Side-chain replacements in a minibinder against ribosomal protein uL10

The surface covered by the binder was a largely helical, hydrophobic face of large ribosomal subunit protein uL10 from a Cloacimonadota bacterium, together with adjoining strands, loops and several charged side chains. The binder was a 70-residue chain with two helices. All binding outcomes were computed from the interfaces of predicted structures, and nothing was measured.

Target sequence: MEQKAVNPRNIENVQKLKERLDEAKAIVLVDYKGISVKEDTDLRSKFRDNKVDYFVAKNTLLKLAVKDLSIEGLDEYLVGPTAIAVSKEDEVTPPKLISDFMKSLPDEKDFFKFKVGIIDDQLMDVQELERIVNLPSKQELLAQVVRSFNSPISGLVYTLNSILQKLVLVLNEIKNKQQS

Starting binder sequence: MLRDLIINRINLRLILDAVAEFIKNLKKKLKESKDDDAEEIEEKIEAAEELYQFAEQMEEAYTKAIKALQ

Modelled complex:
Amino acid sequence: MEQKAVNPRNIENVQKLKERLDEAKAIVLVDYKGISVKEDTDLRSKFRDNKVDYFVAKNTLLKLAVKDLSIEGLDEYLVGPTAIAVSKEDEVTPPKLISDFMKSLPDEKDFFKFKVGIIDDQLMDVQELERIVNLPSKQELLAQVVRSFNSPISGLVYTLNSILQKLVLVLNEIKNKQQS
Amino acid sequence: MLRDLIINRINLRLILDAVAEFIKNLKKKLKESKDDDAEEIEEKIEAAEELYQFAEQMEEAYTKAIKALQ
Repeated sequence: MEQKAVNPRNIENVQKLKERLDEAKAIVLVDYKGISVKEDTDLRSKFRDNKVDYFVAKNTLLKLAVKDLSIEGLDEYLVGPTAIAVSKEDEVTPPKLISDFMKSLPDEKDFFKFKVGIIDDQLMDVQELERIVNLPSKQELLAQVVRSFNSPISGLVYTLNSILQKLVLVLNEIKNKQQS
Repeated sequence: MLRDLIINRINLRLILDAVAEFIKNLKKKLKESKDDDAEEIEEKIEAAEELYQFAEQMEEAYTKAIKALQ
């Protein structure tokens, strides 16, 4: 089994990267090639305004920094240029800002895109990240709450029932696995 | 299954925040209200607080289920 020696300078860089990722609520990896300096500056400004740490990292350093997380399937995403958005405050802001930025790009720049997310130590693929991006905003939800208290029919009731049904389904699946 | 629970709990936490904001706005409105309006506002606050407690119990159940699968 071939093992690469860790450069002593890389040990310090890996430790700094681990500290940046420590206790993150969301880590989102993106393929960032082909954006202009102005586009990159605008994106970094939006991340700064929202307390999201956004930076480029070498894939070899990333592999070492996330080794303790023991996340299966992560290595396949660590190919090609990788940028990272990290929030220690919430799970929604990093994928949302990236999605909004992708939509602001011209159609011919389809190479800036999601690679994968890490939330609660679980890999989140592009479809799962898009589900998070598409969650209703606080303003949309507040409007639904207001309508619920001014009308007999509301989307909030449907949303809560759907969330409850999904929990019941999972509890049934856990029950079935424990009985087998 | 675990990832679905995590995403759904995020949604539920957003709902909790929205209901809390609604209650806060109603309590502010109650301080500014007079007689007849105050009773209606108080009834809405009580109903919204019950909704909040229900959604909070759902969030706790989600958290327990997530921990059980980790």

Each candidate was made from, and compared with, the best design at that point, called the template. Below, residues numbered up to 70 belong to the binder, and all higher numbers refer to the target.

In the computational screen, L2W/R13E was predicted to weaken binding relative to the starting design. Arg13, in the first helix, had formed a salt bridge with target Glu91, whereas Glu13 put a negative charge beside it. Trp2 also made less contact with target Gln122 than leucine had. Binder Arg9 picked up a salt bridge to Glu91, but this apparently did not make up for the repulsion and looser packing.

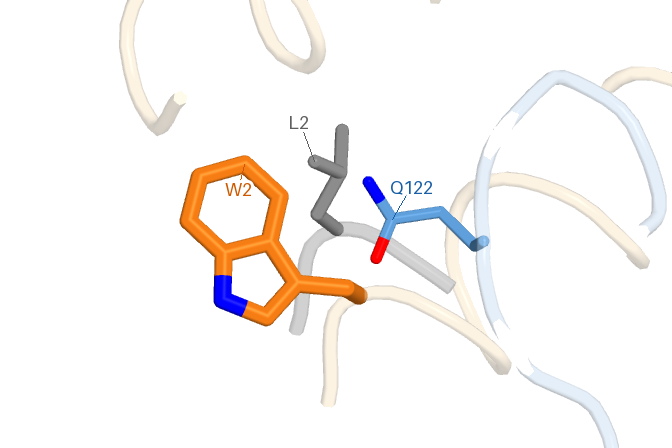
L2W beside target Gln122, with the old side chain in gray, the new one in orange and the target residue in blue. Throughout, dashed lines are the polar contacts of just the one model drawn; a bond that most other predictions lack is treated as absent in the text.

The modelled outcome of L5S/A18L/V19A was a less stable complex. Leu18 reached beyond target Leu141 to Leu142 and Val145, but Ser5 gave up most of the contact with Val170, and Ala19 only grazed Leu156. In the second helix, Ala47 and Ala48 lost target Phe149, and Lys44 lost its hydrogen bond to Asn150. The gains at position 18 may have come at the cost of a shifted fit.

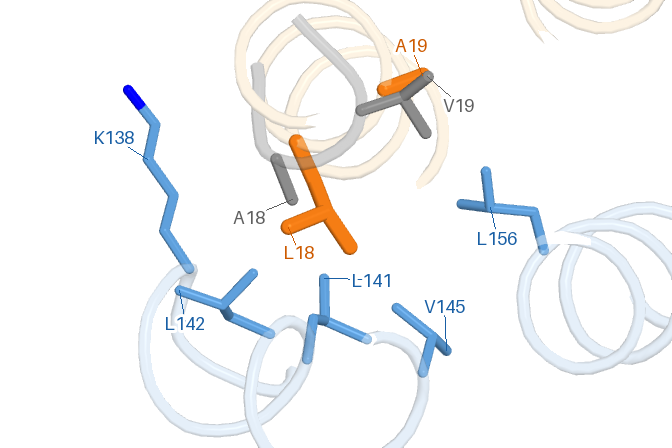
A18L and V19A with target Lys138, Leu141, Leu142, Val145 and Leu156.

The R3Y/F22Y/F54I variant was predicted to lose affinity. Tyr3 kept the hydrogen bond to the backbone of target Leu123 but not the salt bridge to Glu128, and Tyr22 met the same residues as Phe22. In the second helix, Ile54 lost a marginal contact with target Leu164. These changes did not single out a cause.

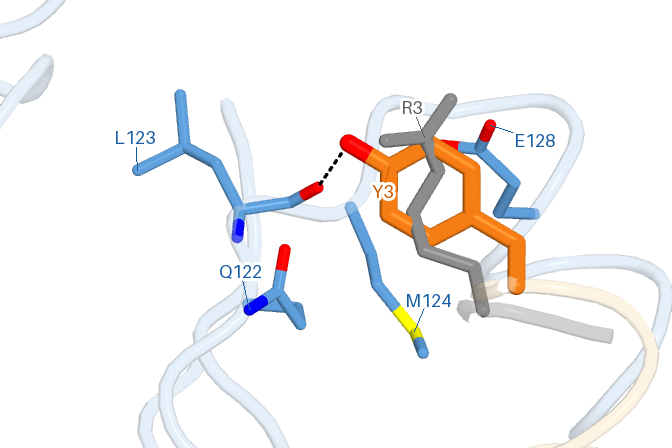
R3Y with target Gln122, Leu123, Met124 and Glu128.

When it came to N11Y/V19I, predicted binding improved, and this candidate became the template. Asn11 had rested against target Leu135 and Ile163; tyrosine kept both and extended to Pro136 and Thr159. Ile19, like valine, only brushed Val145. An aromatic ring covering this mostly nonpolar patch was the likelier source of the gain, although neither replacement was tested alone.

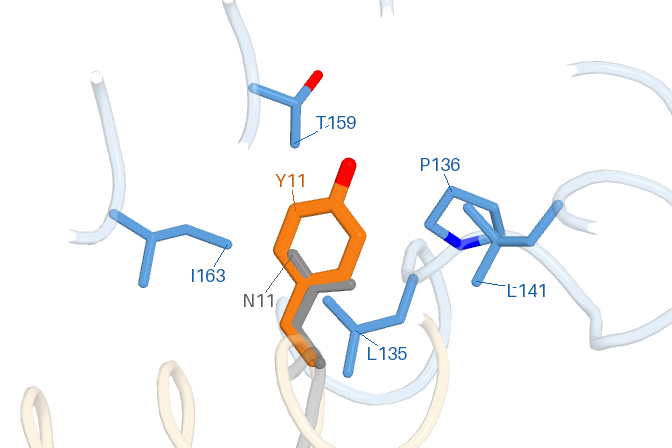
N11Y with target Leu135, Pro136, Leu141, Thr159 and Ile163.

In the screen, Y11E/A18G/A55S was predicted to weaken binding greatly. Glu11 lost target Pro136 and Thr159 and placed a charge against Leu135 and Ile163. Gly18 no longer rested on Leu141, and Ser55 brought a hydroxyl to the edge of Leu160. The cost of shielding a carboxylate from water and the low helix propensity of glycine could both have contributed.

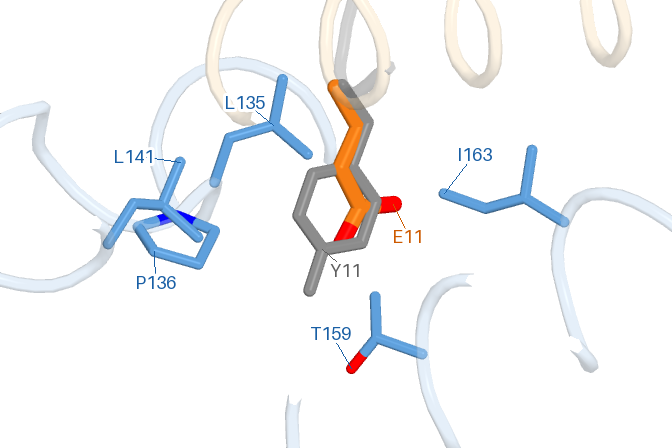
Y11E with target Leu135, Pro136, Leu141, Thr159 and Ile163.

The computed outcome of I7W/A61I was a complex of about the same stability, and the template was kept. Trp7 exchanged contacts with target Met124 and Glu128 for Leu135 and a hydrogen bond to the Arg131 backbone. Ile61 engaged target Leu167 more fully than alanine had, while binder Met58 lost Leu160. Gains and losses appeared to cancel.

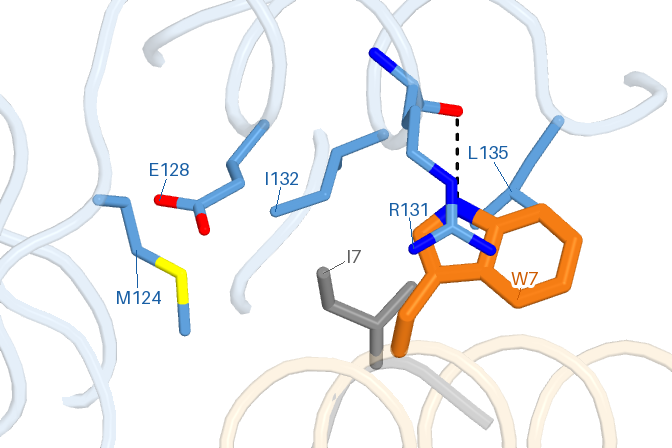
I7W with target Met124, Glu128, Arg131, Ile132 and Leu135.

The I15N/K44V variant was expected to lose affinity. Asn15 lay against target Leu141 and Leu160, as isoleucine had, but leucine side chains offer an amide no hydrogen-bonding partners. Val44 traded the hydrogen bond to target Asn150 for contact with Phe149. Either that trade or the added polarity at position 15 could have accounted for the decline.

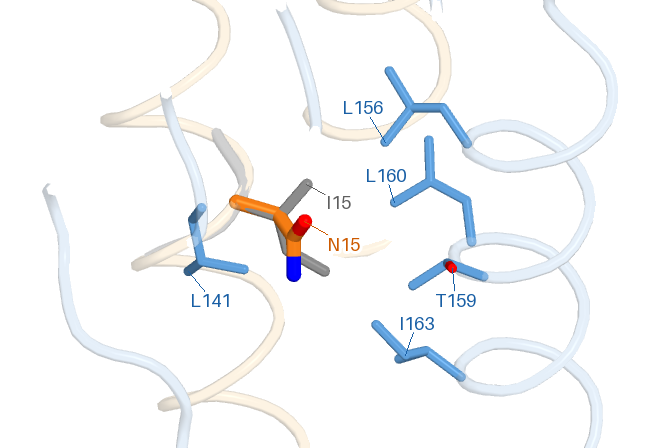
I15N with target Leu141, Leu156, Thr159, Leu160 and Ile163.

With L14V/N25E, modelled binding got worse. Leu14 had leaned on target Leu135, whereas the shorter valine met Lys138 and Leu141. Position 25 stayed at the fringe of Leu142. The loss of the Leu135 contact may have mattered, as may the poorer fit of a beta-branched residue in a helix.

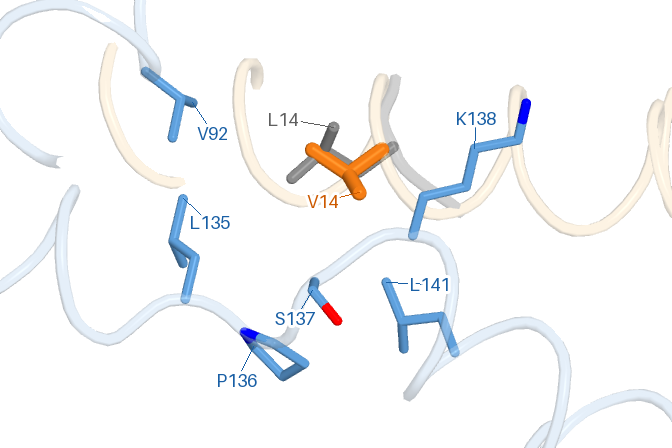
L14V with target Val92, Leu135, Pro136, Ser137, Lys138 and Leu141.

The screen predicted that R3P/A47G would strengthen binding, and both replacements were carried forward. Pro3 stayed against target Gln122, Met124 and Glu128 but lost the arginine's salt bridge to Glu128 and hydrogen bond to Leu123. Gly47 retained little of the contact with Phe149. The contacts therefore did not explain the gain, although proline often suits the first turn of a helix and may have steadied this end of the binder.

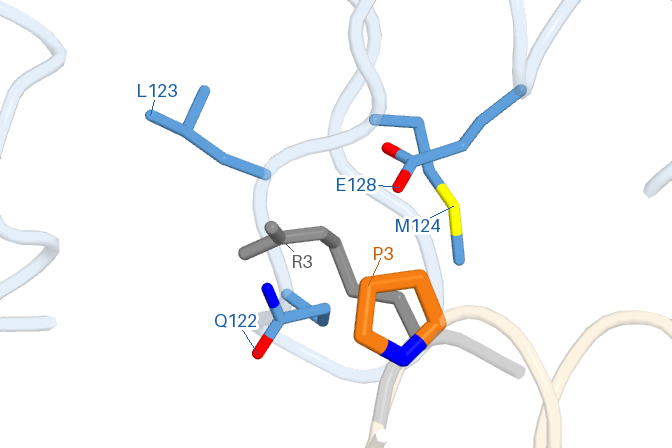
R3P with target Gln122, Leu123, Met124 and Glu128.

The predicted outcome of N8A/Y11R/Y62D was a destabilized complex. Arg11 lost target Pro136 and brought a charge to the patch that tyrosine had covered. In the second helix, Tyr62 had lain against target Ile163 and Leu167 and hydrogen-bonded to the Ile163 backbone, whereas Asp62 merely skimmed Leu167. Position 8 was peripheral before and after, so the loss of one or both tyrosines seemed the likelier cause.

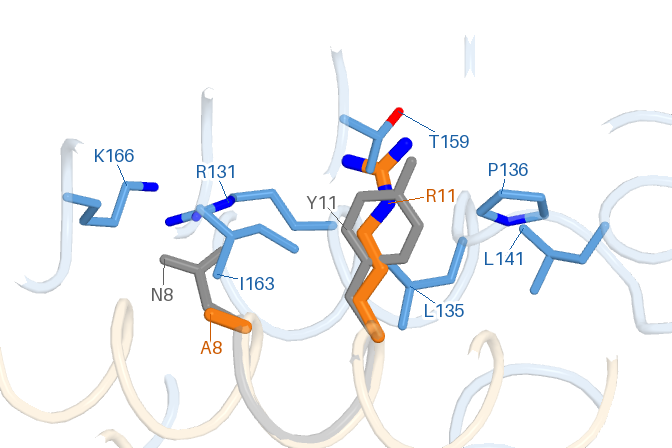
Y11R and N8A with target Arg131, Leu135, Pro136, Thr159, Ile163 and Lys166.

The I6N/F22K variant showed a large loss of predicted affinity. Ile6 had spanned target Asp120, Gln122 and Met124; Asn6 kept only Gln122, with which it formed a hydrogen bond, and nearby Leu2 and Pro3 also lost contacts. Lys22 remained against target Val145 and Val146 but no longer reached Phe149. Making two separate hydrophobic anchors polar at once plausibly explained the size of the drop.

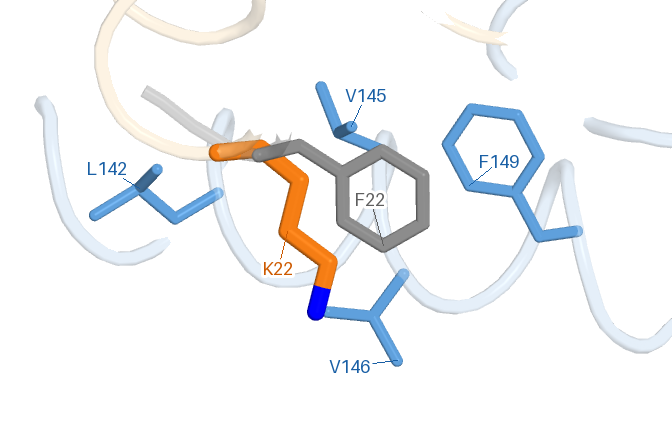
F22K with target Leu142, Val145, Val146 and Phe149.

As for N8E/K28E, computed binding stayed about where it was, and the template was retained. Unlike the loosely placed Asn8, Glu8 formed salt bridges with target Arg131 and Lys166, while position 28 had no lasting contact in either form. Exposed salt bridges often repay little more than the cost of displacing water, which may have been the case here.

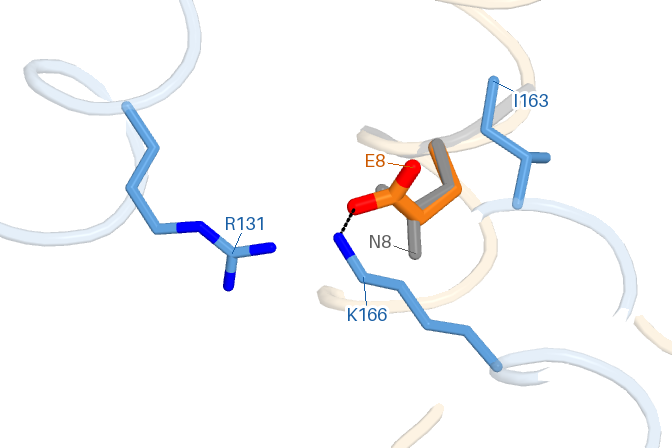
N8E with target Arg131, Ile163 and Lys166.

In the screen, K24E/A55V/A61G was predicted to strengthen binding, and this candidate became the template. Val55, in the second helix, settled against target Leu160, which alanine had scarcely reached. Position 24 stayed off the interface, and position 61 remained at the margin of Leu167. Binder Asn8 and Leu12 gained target Ile163 and Ile15 moved from Leu160 to Leu156, while Ile7 lost Met124 and Ile10 lost Ile132. Better filling beside Leu160 was a reasonable explanation, but the valine's share was not isolated.

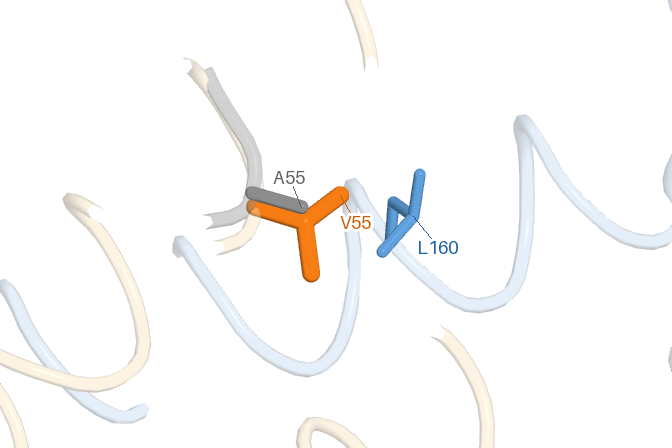
A55V with target Leu160.

The modelled outcome of E21K/F22Y was an essentially unchanged complex, and neither replacement was adopted. Lys21 kept target Leu142 but lost the salt bridge to Lys138, and Tyr22 preserved the contacts with Val145, Val146 and Phe149. This suggested that the salt bridge contributed little and that either aromatic ring could serve at position 22.

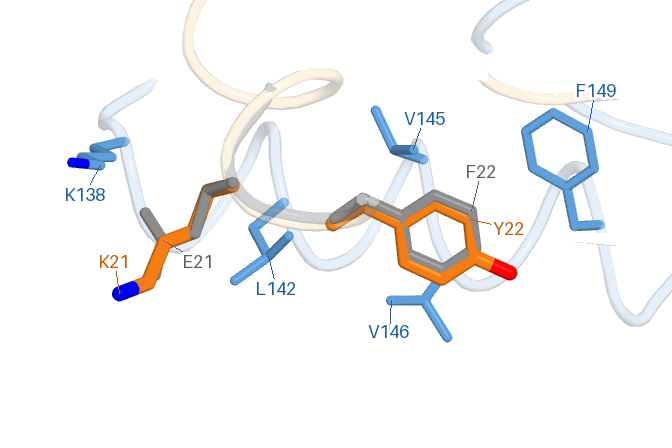
F22Y and E21K with target Lys138, Leu142, Val145, Val146 and Phe149.

The A68E/Q70I variant was expected to keep roughly the affinity of the template, which stayed in place. Glu68 exchanged contact with target Ile174 for a hydrogen bond to Gln178, and Ile70 gave up a hydrogen bond to the Asp120 backbone. These changes at the binder's C-terminus were probably small or offsetting.

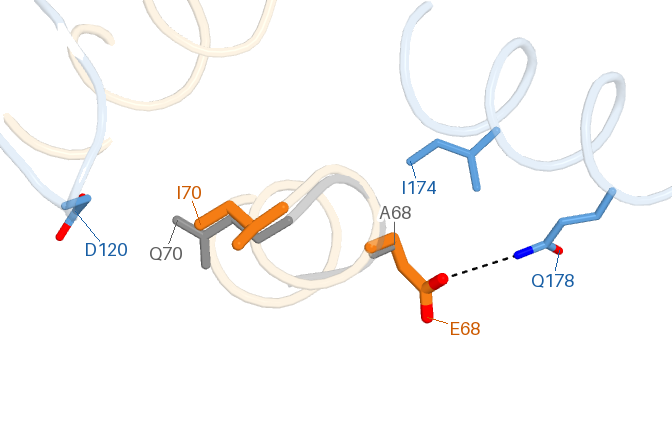
A68E and Q70I with target Asp120, Ile174 and Gln178.

When it came to R9Q/Y62H/A65Y, predicted binding worsened. Gln9 lost the salt bridge to target Asp120, although binder Arg13 formed one in its place. His62 kept Leu167 but lost both the packing and the backbone hydrogen bond at Ile163. Tyr65 made firmer contact with target Leu171 than alanine had, apparently without compensating. As with Asp62, the decline was consistent with a role for Tyr62, though other replacements accompanied both.

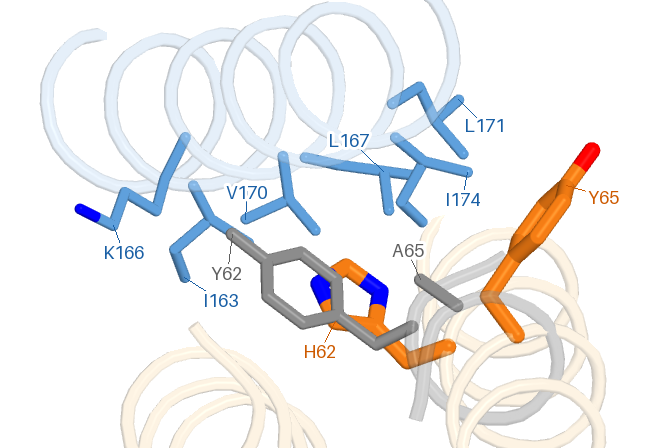
Y62H and A65Y with target Ile163, Lys166, Leu167, Val170, Leu171 and Ile174.

The best design overall carried R3P/N11Y/V19I/K24E/A47G/A55V/A61G. It was predicted to bind far better than the starting design, and its interface was modelled with confidence.

Final binder sequence: MLPDLIINRIYLRLILDAIAEFIENLKKKLKESKDDDAEEIEEKIEGAEELYQFVEQMEEGYTKAIKALQ

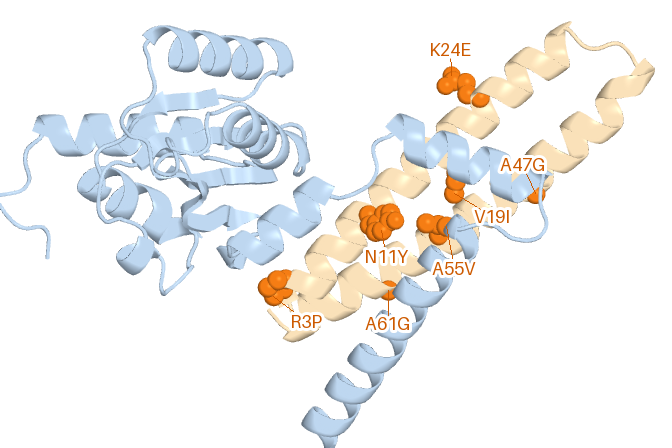
The final complex, with the target in pale blue, the binder in pale orange and the side chains that differ from the start as orange spheres.

Taken together, the predictions favored continuous nonpolar coverage of the target, although every preference was inferred from replacements made in groups. In the binder's first helix, they favored tyrosine at position 11 across target Leu135, Pro136, Thr159 and Ile163, and an aromatic ring at 22 against Val145, Val146 and Phe149. Aliphatic side chains suited positions 6, 14 and 15, facing Met124, Leu135 and Leu141 respectively, and proline suited position 3. In the second helix, they favored valine at 55 against Leu160 and tyrosine at 62, which combined packing with a hydrogen bond to the Ile163 backbone.

Arginines at binder positions 9 and 13, opposite target Asp120 and Glu91, appeared worth keeping, whereas salt bridges from positions 3, 8 and 21 brought no evident benefit. The predictions disfavored a charge of either sign at 11, polar or charged replacements for the aliphatic residues at 6 and 15, lysine at 22, shorter side chains at 14 and 62, and an acidic residue facing target Glu91.